The target is a transglutaminase-like domain-containing protein from Methanobacteriales, possibly a single domain of it: MIISYKEYQDMSVRIMQFQMERGRKPKYVTLNGSKIGQRQYEDMMRRVDLFIKSKGRNPKSVRLDEYIEIVKPSLGRKKSASWIKLEEALDKKFNDAKDLYKAIADQGEYKYYYNDKFDNKMALTRLRKGLGINCTDYAQLIRPVLEDMGYDVRYAHGRVKCGDKQWYGHVWLQIKGRDYGNWVNYDVVAVTHHGIKRPIGSLVCVNGVKDVEYNPKWLI

The starting design is a 64-residue minibinder: MKKRRIAHEKISADEFFDRLRNFQGELRFNLDPKFAIAIDRKNGKDYVFFKEDGDYYLEVYEEE

Predicted starting complex, target first:
Amino acid sequence: MIISYKEYQDMSVRIMQFQMERGRKPKYVTLNGSKIGQRQYEDMMRRVDLFIKSKGRNPKSVRLDEYIEIVKPSLGRKKSASWIKLEEALDKKFNDAKDLYKAIADQGEYKYYYNDKFDNKMALTRLRKGLGINCTDYAQLIRPVLEDMGYDVRYAHGRVKCGDKQWYGHVWLQIKGRDYGNWVNYDVVAVTHHGIKRPIGSLVCVNGVKDVEYNPKWLI
Amino acid sequence: MKKRRIAHEKISADEFFDRLRNFQGELRFNLDPKFAIAIDRKNGKDYVFFKEDGDYYLEVYEEE
């Protein structure tokens, strides 16, 4: 259905008021006798926020689609091309950061090499063939997928200490939003060496981290 | 472009939601963390509505 901006505004205020008064998101909000589920109204609010940020004005109307959930395990967002290509390369389906982390733990391989430039097609091909990719290519491949899943994502580049004396340059991600109230490390290389045993929040090397820079220009 | 906070006020819950319902400009809503931004482009001001420790607040930001 298509709703007016004023209908969007009224609904959004009712949702926020419920959340602020009750401490939880409403399961639904009513519009013209219809129940609008949480996935629907959250998508609506995100799309309008993005529109206002990019266009500098209100939309004249808002599409409130009957949210077509992909069949279970398909409760996630509509998957982008980058998301589908990564699923194909890993031969796994995933709908959130935890599923993706496990998919990389099960199917991902690590390979050290130097990047002269970034080539996502090469990286996806290497993953599909089981040849492994480096920390930078993992971060480059999975960042847009995590963003499409609705996380806030930033690159982290710094030095990590492996063993007592060795410091290595390393690239990873941090994520926030959805299940994560604060920035947490999302270092998928940590699970290519240790399987699923290293939880989200871990780094590949555990003996220290220093000189961390977020979103360096050469990664964006 | 930097924005500077020029006001920080505690307001009633009724005023909080009434102003959001009646605002005639761009409204950005975020549910996690919970806030709304009412954008007054004519006067170069953003009105940030949030709740903290059980109380409702309005902060005003101005473009530098």
């Amino acid at each position: 259905m298509i709703i007016s901006y004023k209908e969007y505004q009224d609904m959004s205020v009712r949702i926020m008021q419920f959340q602020m008064e009750r401490g939880r998101k409403p399961k639904y909000v009513t519009l013209n006798g219809s129940k609008i589920g949480q996935r629907q109204y959250e998508d609506m609010m995100r799309r309008v926020d993005l529109f206002i940020k990019s266009k500098g004005r209100n939309p004249k109307s808002v599409r409130l689609d009957e949210y077509i959930e992909i069949v279970k395990p398909s409760l996630g967002r509509k998957k982008s091309a980058s998301w589908i290509k990564l699923e194909e390369a890993l031969d796994k389906k995933f709908n959130d950061a935890k599923d993706l982390y496990k998919a990389i733990a099960d199917q991902g391989e690590y390979k050290y090499y130097y990047n002269d430039k970034f080539d996502n097609k090469m990286a996806l091909t290497r993953l599909r063939k089981g040849l492994g990719i480096n920390c930078t290519d993992y971060a480059q491949l999975i960042r847009p997928v995590l963003e499409d899943m609705g996380y806030d994502v930033r690159y982290a580049h710094g030095r990590v200490k492996c063993g007592d004396k060795q410091w290595y340059g390393h690239v990873w991600l941090q994520i926030k939003g959805r299940d994560y109230g604060n920035w947490v490390n999302y270092d998928v290389v940590a699970v290519t060496h240790h399987g699923i045993k290293r939880p989200i929040g871990s780094l590949v090397c555990v003996n220290g981290v220093k000189d961390v820079e977020y979103n360096p220009k050469w990664l964006i | 472009m930097k924005k500077r906070r020029i006001a920080h006020e505690k307001i009633s819950a009724d005023e909080f939601f009434d102003r959001l319902r009646n605002f005639q400009g761009e409204l950005r809503f975020n549910l996690d963390p919970k806030f709304a931004i009412a954008i007054d482009r004519k006067n170069g001001k953003d009105y940030v509505f949030f709740k903290e420790d059980g109380d409702y607040y309005l902060e005003v930001y101005e473009e530098e």

The site centres on a target helix bearing Gln9, Val13, Met16, Gln19 and Met20. A second helical stretch contributes Met45, Asp49 and Ile52, followed by a loop from Gly56 to Asn58. The binder meets this surface with its first helix, several strands and their loops.

All structures and outcomes here come from computation, not from measurements of binding. Each mutant is compared with the template, meaning the best design so far.

## F29V

Binder Phe29, on the second strand, lies against target Tyr8, Ser12, Val13, Met16 and Met45. With valine there, the modelled interface deteriorates. Val29 no longer reaches target Tyr8 or Val13, so it is probably too short to span the patch.

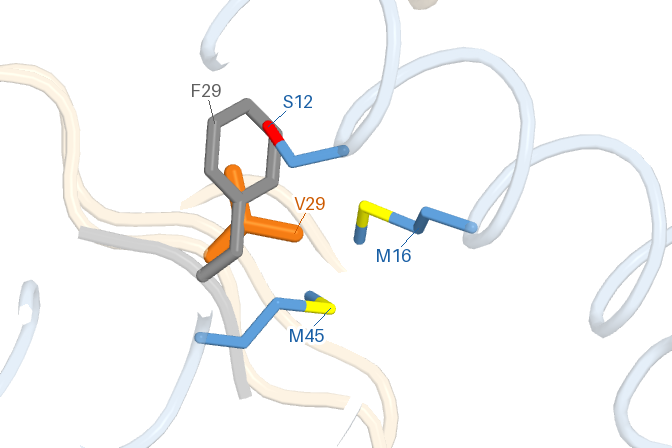
F29V beside target Ser12, Met16 and Met45, with the old side chain gray, the new one orange and target residues blue. Only one of the repeated predictions is pictured each time, with dashes for its possible hydrogen bonds; only those that persist from model to model count as bonds in the text.

## R41Q

Binder Arg41, in a loop, rests on target Gly56 and hydrogen-bonds to its backbone. Glutamine is predicted to be harmless, and the template stays. Gln41 loses the packing but keeps the hydrogen bond, suggesting that the positive charge is dispensable.

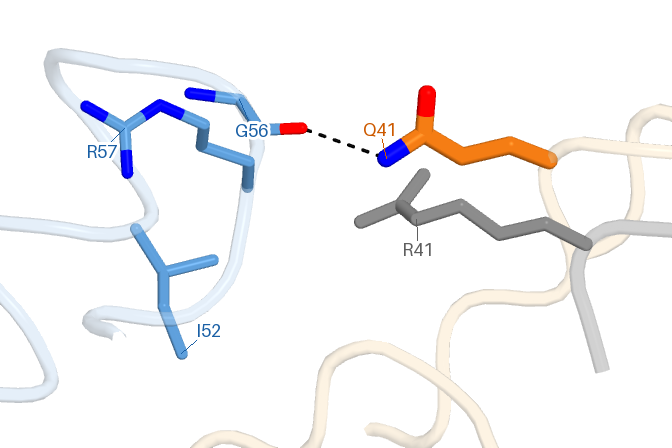
R41Q with target Ile52, Gly56 and Arg57.

## F17E

In the binder's first helix, Phe17 covers target Val13, Met16, Gln17 and Met20. Glutamate is predicted to impair binding severely. The mutant has no reliable placement on the target, plausibly because a carboxylate suits this largely nonpolar patch poorly.

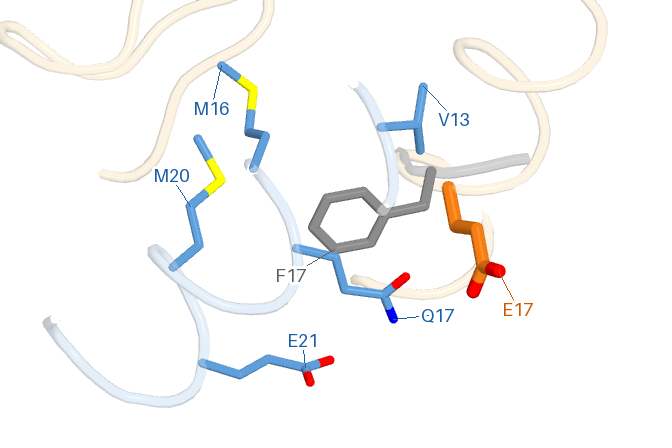
F17E overlaid on the template's pose, near target Val13, Met16, Gln17 and Met20.

## L27F+L31N

Binder Leu27, on the second strand, touches target Gln9 and makes a backbone hydrogen bond to Tyr5. Binder Leu31, in a loop, nestles among target Ile15, Met16, Gln19, Tyr41 and Met45, also bonding to Gln19 through its backbone. The modelled interface deteriorates sharply. Phe27 keeps only its backbone bond, and Asn31 makes no lasting contact. Losing a hydrophobic anchor is a plausible cost, but this mutant cannot separate the two mutations.

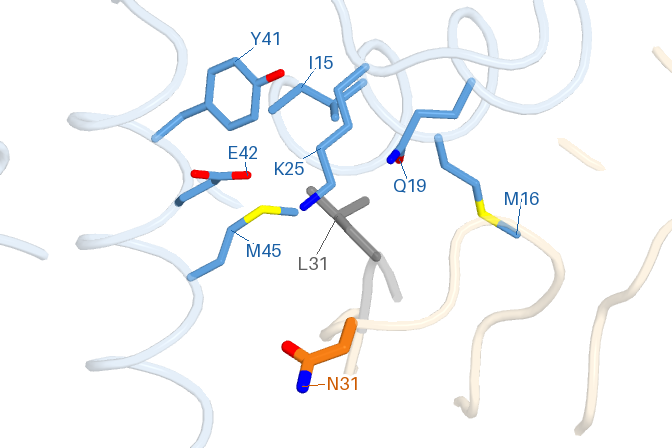
L31N with target Ile15, Met16, Gln19, Tyr41 and Met45.

## N22Q+L31H

Binder Asn22, in the first helix, only grazes target Gln9, while Leu31 occupies the hydrophobic patch around target Met45. The pair is predicted to be harmful. Gln22 has no consistent partner, and His31 instead lies against target Arg46 and Glu147, hydrogen-bonding to the latter. Leaving the patch probably costs more than this bond returns, though N22Q may contribute.

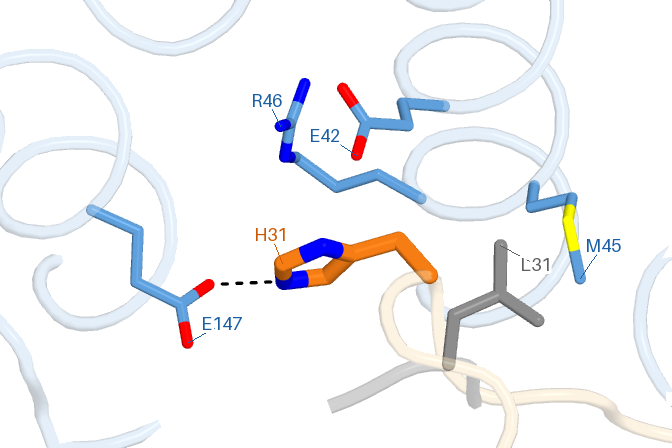
L31H with target Glu42, Met45, Arg46 and Glu147.

## F17L

Leucine replaces the binder ring that spans target Val13, Met16, Gln17 and Met20. This is predicted to impair binding greatly. Leu17 touches only target Gln17, and binder Arg21 loses its hydrogen bond to that residue. Hydrophobicity alone seems insufficient without the ring's breadth.

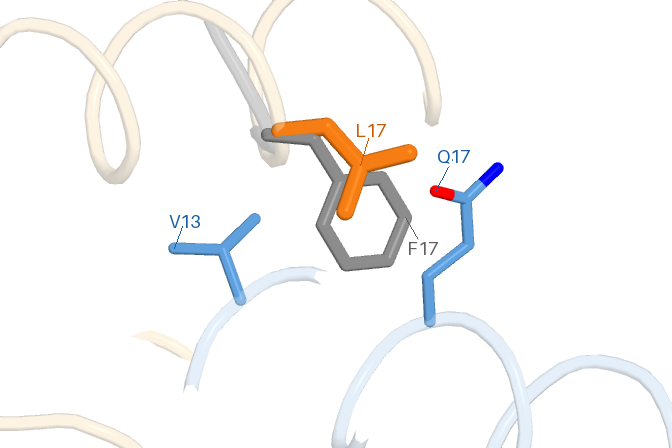
F17L with target Val13 and Gln17.

## L27W

Binder Leu27 sits against target Gln9, with its backbone bonded to Tyr5. Tryptophan makes the modelled interface deteriorate badly. The binder shifts, and Trp27 now meets target Val13 and makes a backbone bond to Asn58. Binder Phe29 loses target Tyr8 and Val13, and binder Leu31 loses Ile15. The bulky indole appears to disturb the seating of its neighbours.

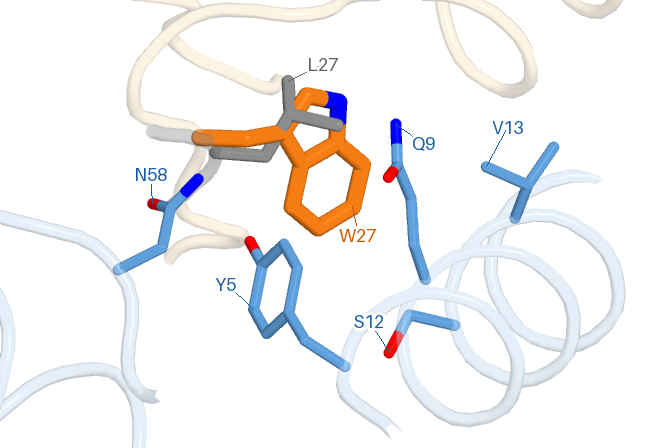
L27W with target Tyr5, Gln9, Val13 and Asn58.

## L27F

Here phenylalanine alone replaces binder Leu27, beside target Tyr5 and Gln9. It is predicted to be very harmful, and no dependable pose emerges. As with tryptophan, a ring probably fits poorly. This mutation could by itself explain the earlier L27F+L31N result.

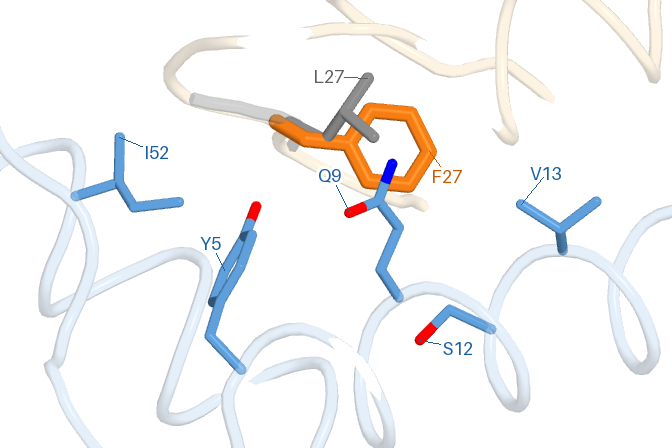
L27F overlaid on the template's pose, near target Tyr5, Gln9, Ser12 and Val13.

## A36G

The methyl group of binder Ala36, on the third strand, touches target Met16. Removing it is predicted to impair binding. Gly36 hardly reaches Met16, and binder Leu31 loses that contact too. The methyl may complete the packing around the methionine, and glycine may also loosen the strand.

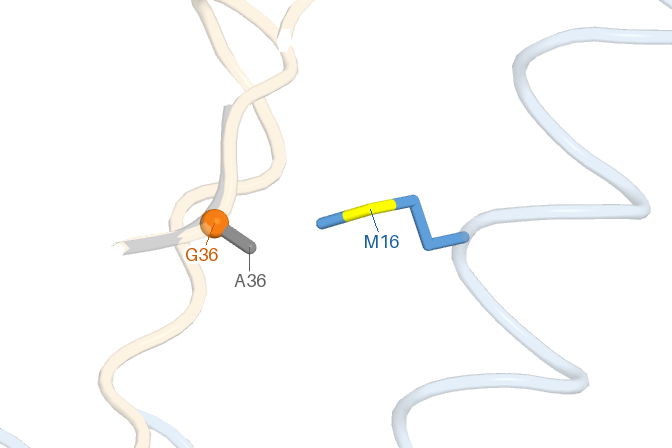
A36G with target Met16.

## F17W

Tryptophan enlarges the ring of binder Phe17, which lies over target Val13, Met16, Gln17 and Met20. The modelled interface deteriorates, though less than with leucine or glutamate. Trp17 keeps all these partners, but binder Leu31 loses target Met16 and binder Tyr56 loses Met20. The patch seems to favor an aromatic ring, with the larger one unsettling nearby packing.

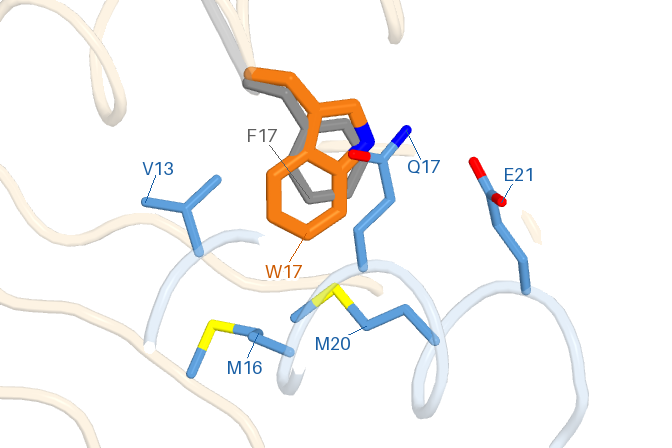
F17W with target Val13, Met16, Gln17 and Met20.

## N30D

Binder Asn30, on the second strand, only brushes target Met16. Aspartate is predicted to be harmful. Asp30 makes marginal contact with target Arg143, while binder Leu31 gains Arg46 but loses Ile15, Met16 and its backbone bond to Gln19. The cost is probably indirect, through displacement of that leucine.

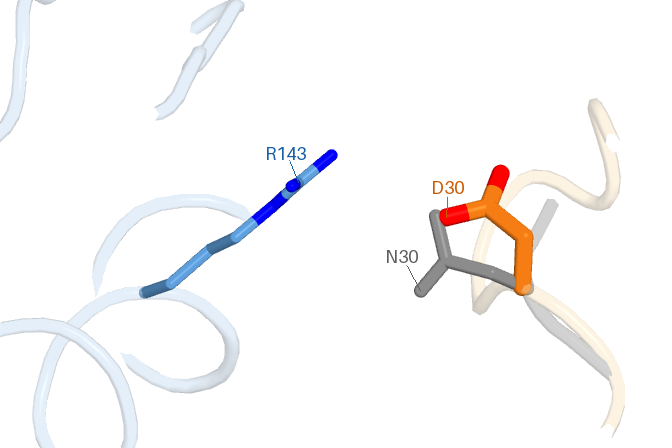
N30D with target Arg143.

## R21A+E26P

Binder Arg21, in the first helix, leans on target Val13 and hydrogen-bonds to Gln17 and, through its backbone, to Gln9. Binder Glu26, in the next loop, lies along target Ile52, Arg57 and Asn58. Together the mutations are predicted to improve binding, and this mutant becomes the template.

Ala21 makes backbone bonds to target Lys6 and Gln9, Pro26 rests on Arg57, and binder Leu27 gains a backbone bond to Asn58. Some packing is lost, including that of binder Phe29 on target Tyr8 and binder Leu31 on Met16. Proline may stiffen the loop in a shape suited to backbone bonding, but neither mutation can be credited alone.

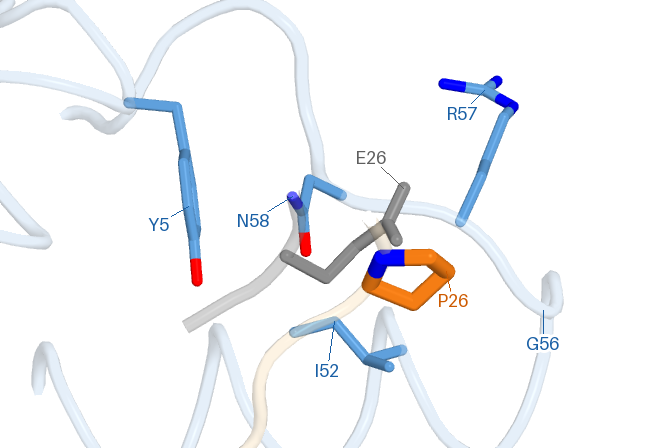
E26P with target Ile52, Arg57 and Asn58.

## F17I+F50M

Binder Phe17 still covers the patch from target Val13 to Met20, and binder Phe50, on the fourth strand, contacts target Lys217. The modelled interface deteriorates greatly. Ile17 retains only target Val13 and Gln17, while Met50 scarcely reaches Met20 or Lys217. Losing both target methionines at binder position 17 echoes F17L, although F50M may share the cost.

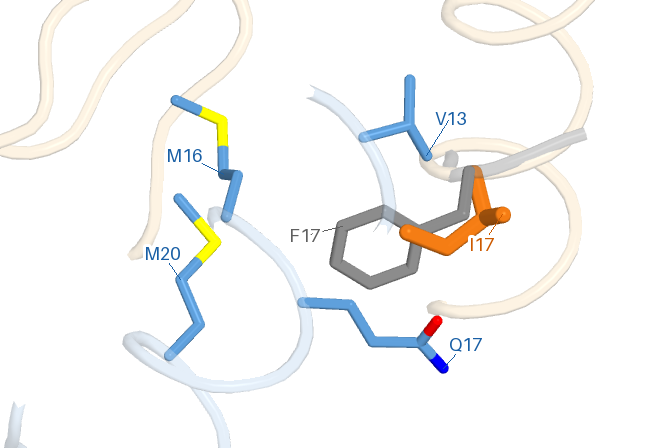
F17I with target Val13, Met16, Gln17 and Met20.

## L27S+K34R

Binder Leu27 now touches target Gln9 and makes backbone bonds to Tyr5 and Asn58. Binder Lys34, on the third strand, lies across target Gln19 and Met20. This pair is predicted to impair binding severely, leaving the pose uncertain. Serine may be too small and polar to replace leucine, but arginine's role cannot be separated.

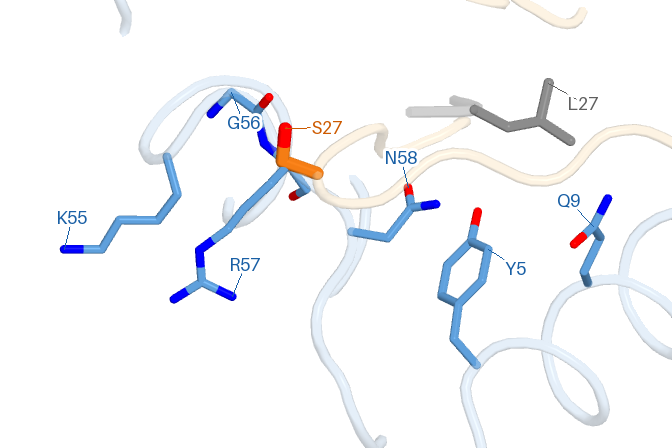
L27S overlaid on the template's pose, near target Tyr5, Gln9 and Asn58.

## P26D+K51F

Binder Pro26 rests on target Arg57. Binder Lys51, on the fourth strand, contacts target Met20 and hydrogen-bonds to its backbone. The combination is predicted to be harmful. Asp26 touches target Ile52, Arg57 and Asn58 and hydrogen-bonds to Asn58, but binder Gly25 and Leu27 lose their backbone bonds to that residue. Phe51 keeps only the packing on Met20. The lost bonds at either location could outweigh the added contacts.

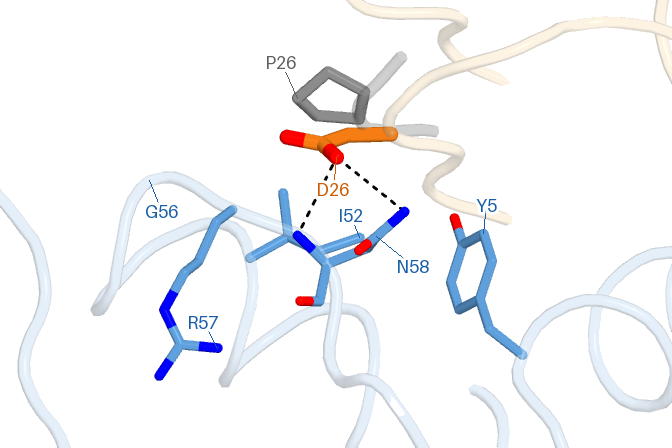
P26D with target Ile52, Arg57 and Asn58.

## G25N

Binder Gly25, in the loop after the first helix, makes a backbone hydrogen bond to target Asn58. With asparagine, the modelled interface deteriorates drastically. No reliable pose remains to explain why, though the turn may need glycine's flexibility or lack room for a side chain.

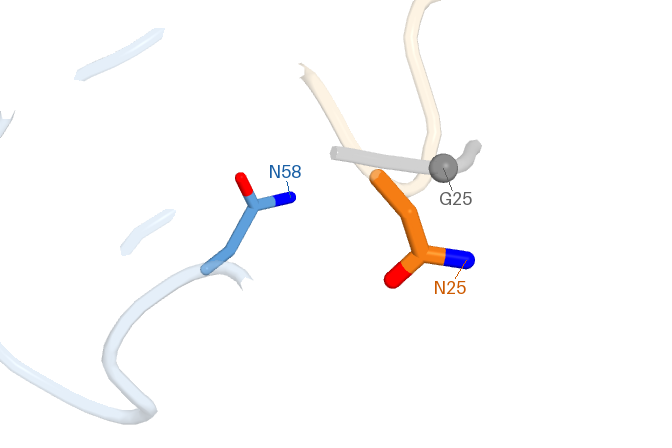
G25N overlaid on the template's pose, beside target Asn58.

## K34G

Glycine removes the side chain of binder Lys34, which lies over target Gln19 and Met20. The mutation is predicted to be helpful and is carried forward. Gly34 makes only glancing contact with target Met16, Gln19 and Met20, while binder Leu31 regains Met16. Removing the long side chain may let the neighbouring loop settle more closely.

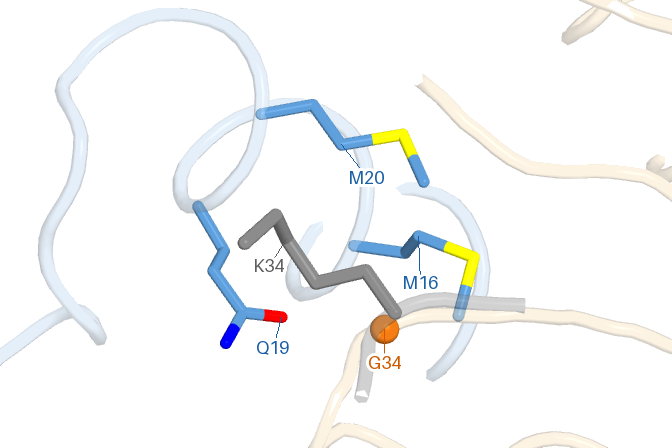
K34G with target Met16, Gln19 and Met20.

## The resulting design

The best design carries R21A+E26P+K34G. Its interface is confidently modelled, and it is predicted to bind much better than the starting design.

Its sequence is: MKKRRIAHEKISADEFFDRLANFQGPLRFNLDPGFAIAIDRKNGKDYVFFKEDGDYYLEVYEEE

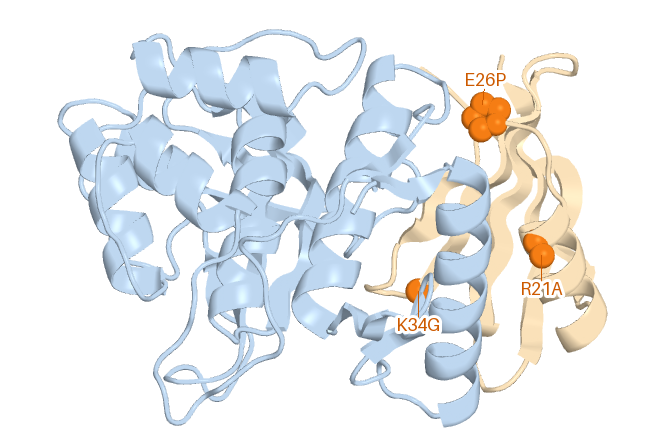
The whole final complex, with the target pale blue, the binder pale orange and side chains that differ from the start as orange spheres.

## What this target wants

The predictions favor close hydrophobic packing around target Val13, Met16, Met20 and Met45, supplied by binder Phe17, Phe29 and Leu31 with support from Ala36. Binder position 17 prefers phenylalanine to aliphatic, acidic or larger aromatic side chains, and position 29 prefers it to valine. Leucine looks best at 31, although its polar replacements appear only in double mutants.

They also favor backbone hydrogen bonds from binder residues 20 to 27 to target Tyr5, Lys6, Gln9 and Asn58. That means keeping binder Gly25 and Leu27, along with the Ala21 and Pro26 pair. Glycine is preferred to lysine at binder position 34, and position 41 accepts either arginine or glutamine.

The predictions argue against rings at binder position 27, aspartate at 30 and glycine at 36. More generally, a new contact seems a poor trade when it displaces a hydrophobic anchor or breaks the loop's backbone bonds.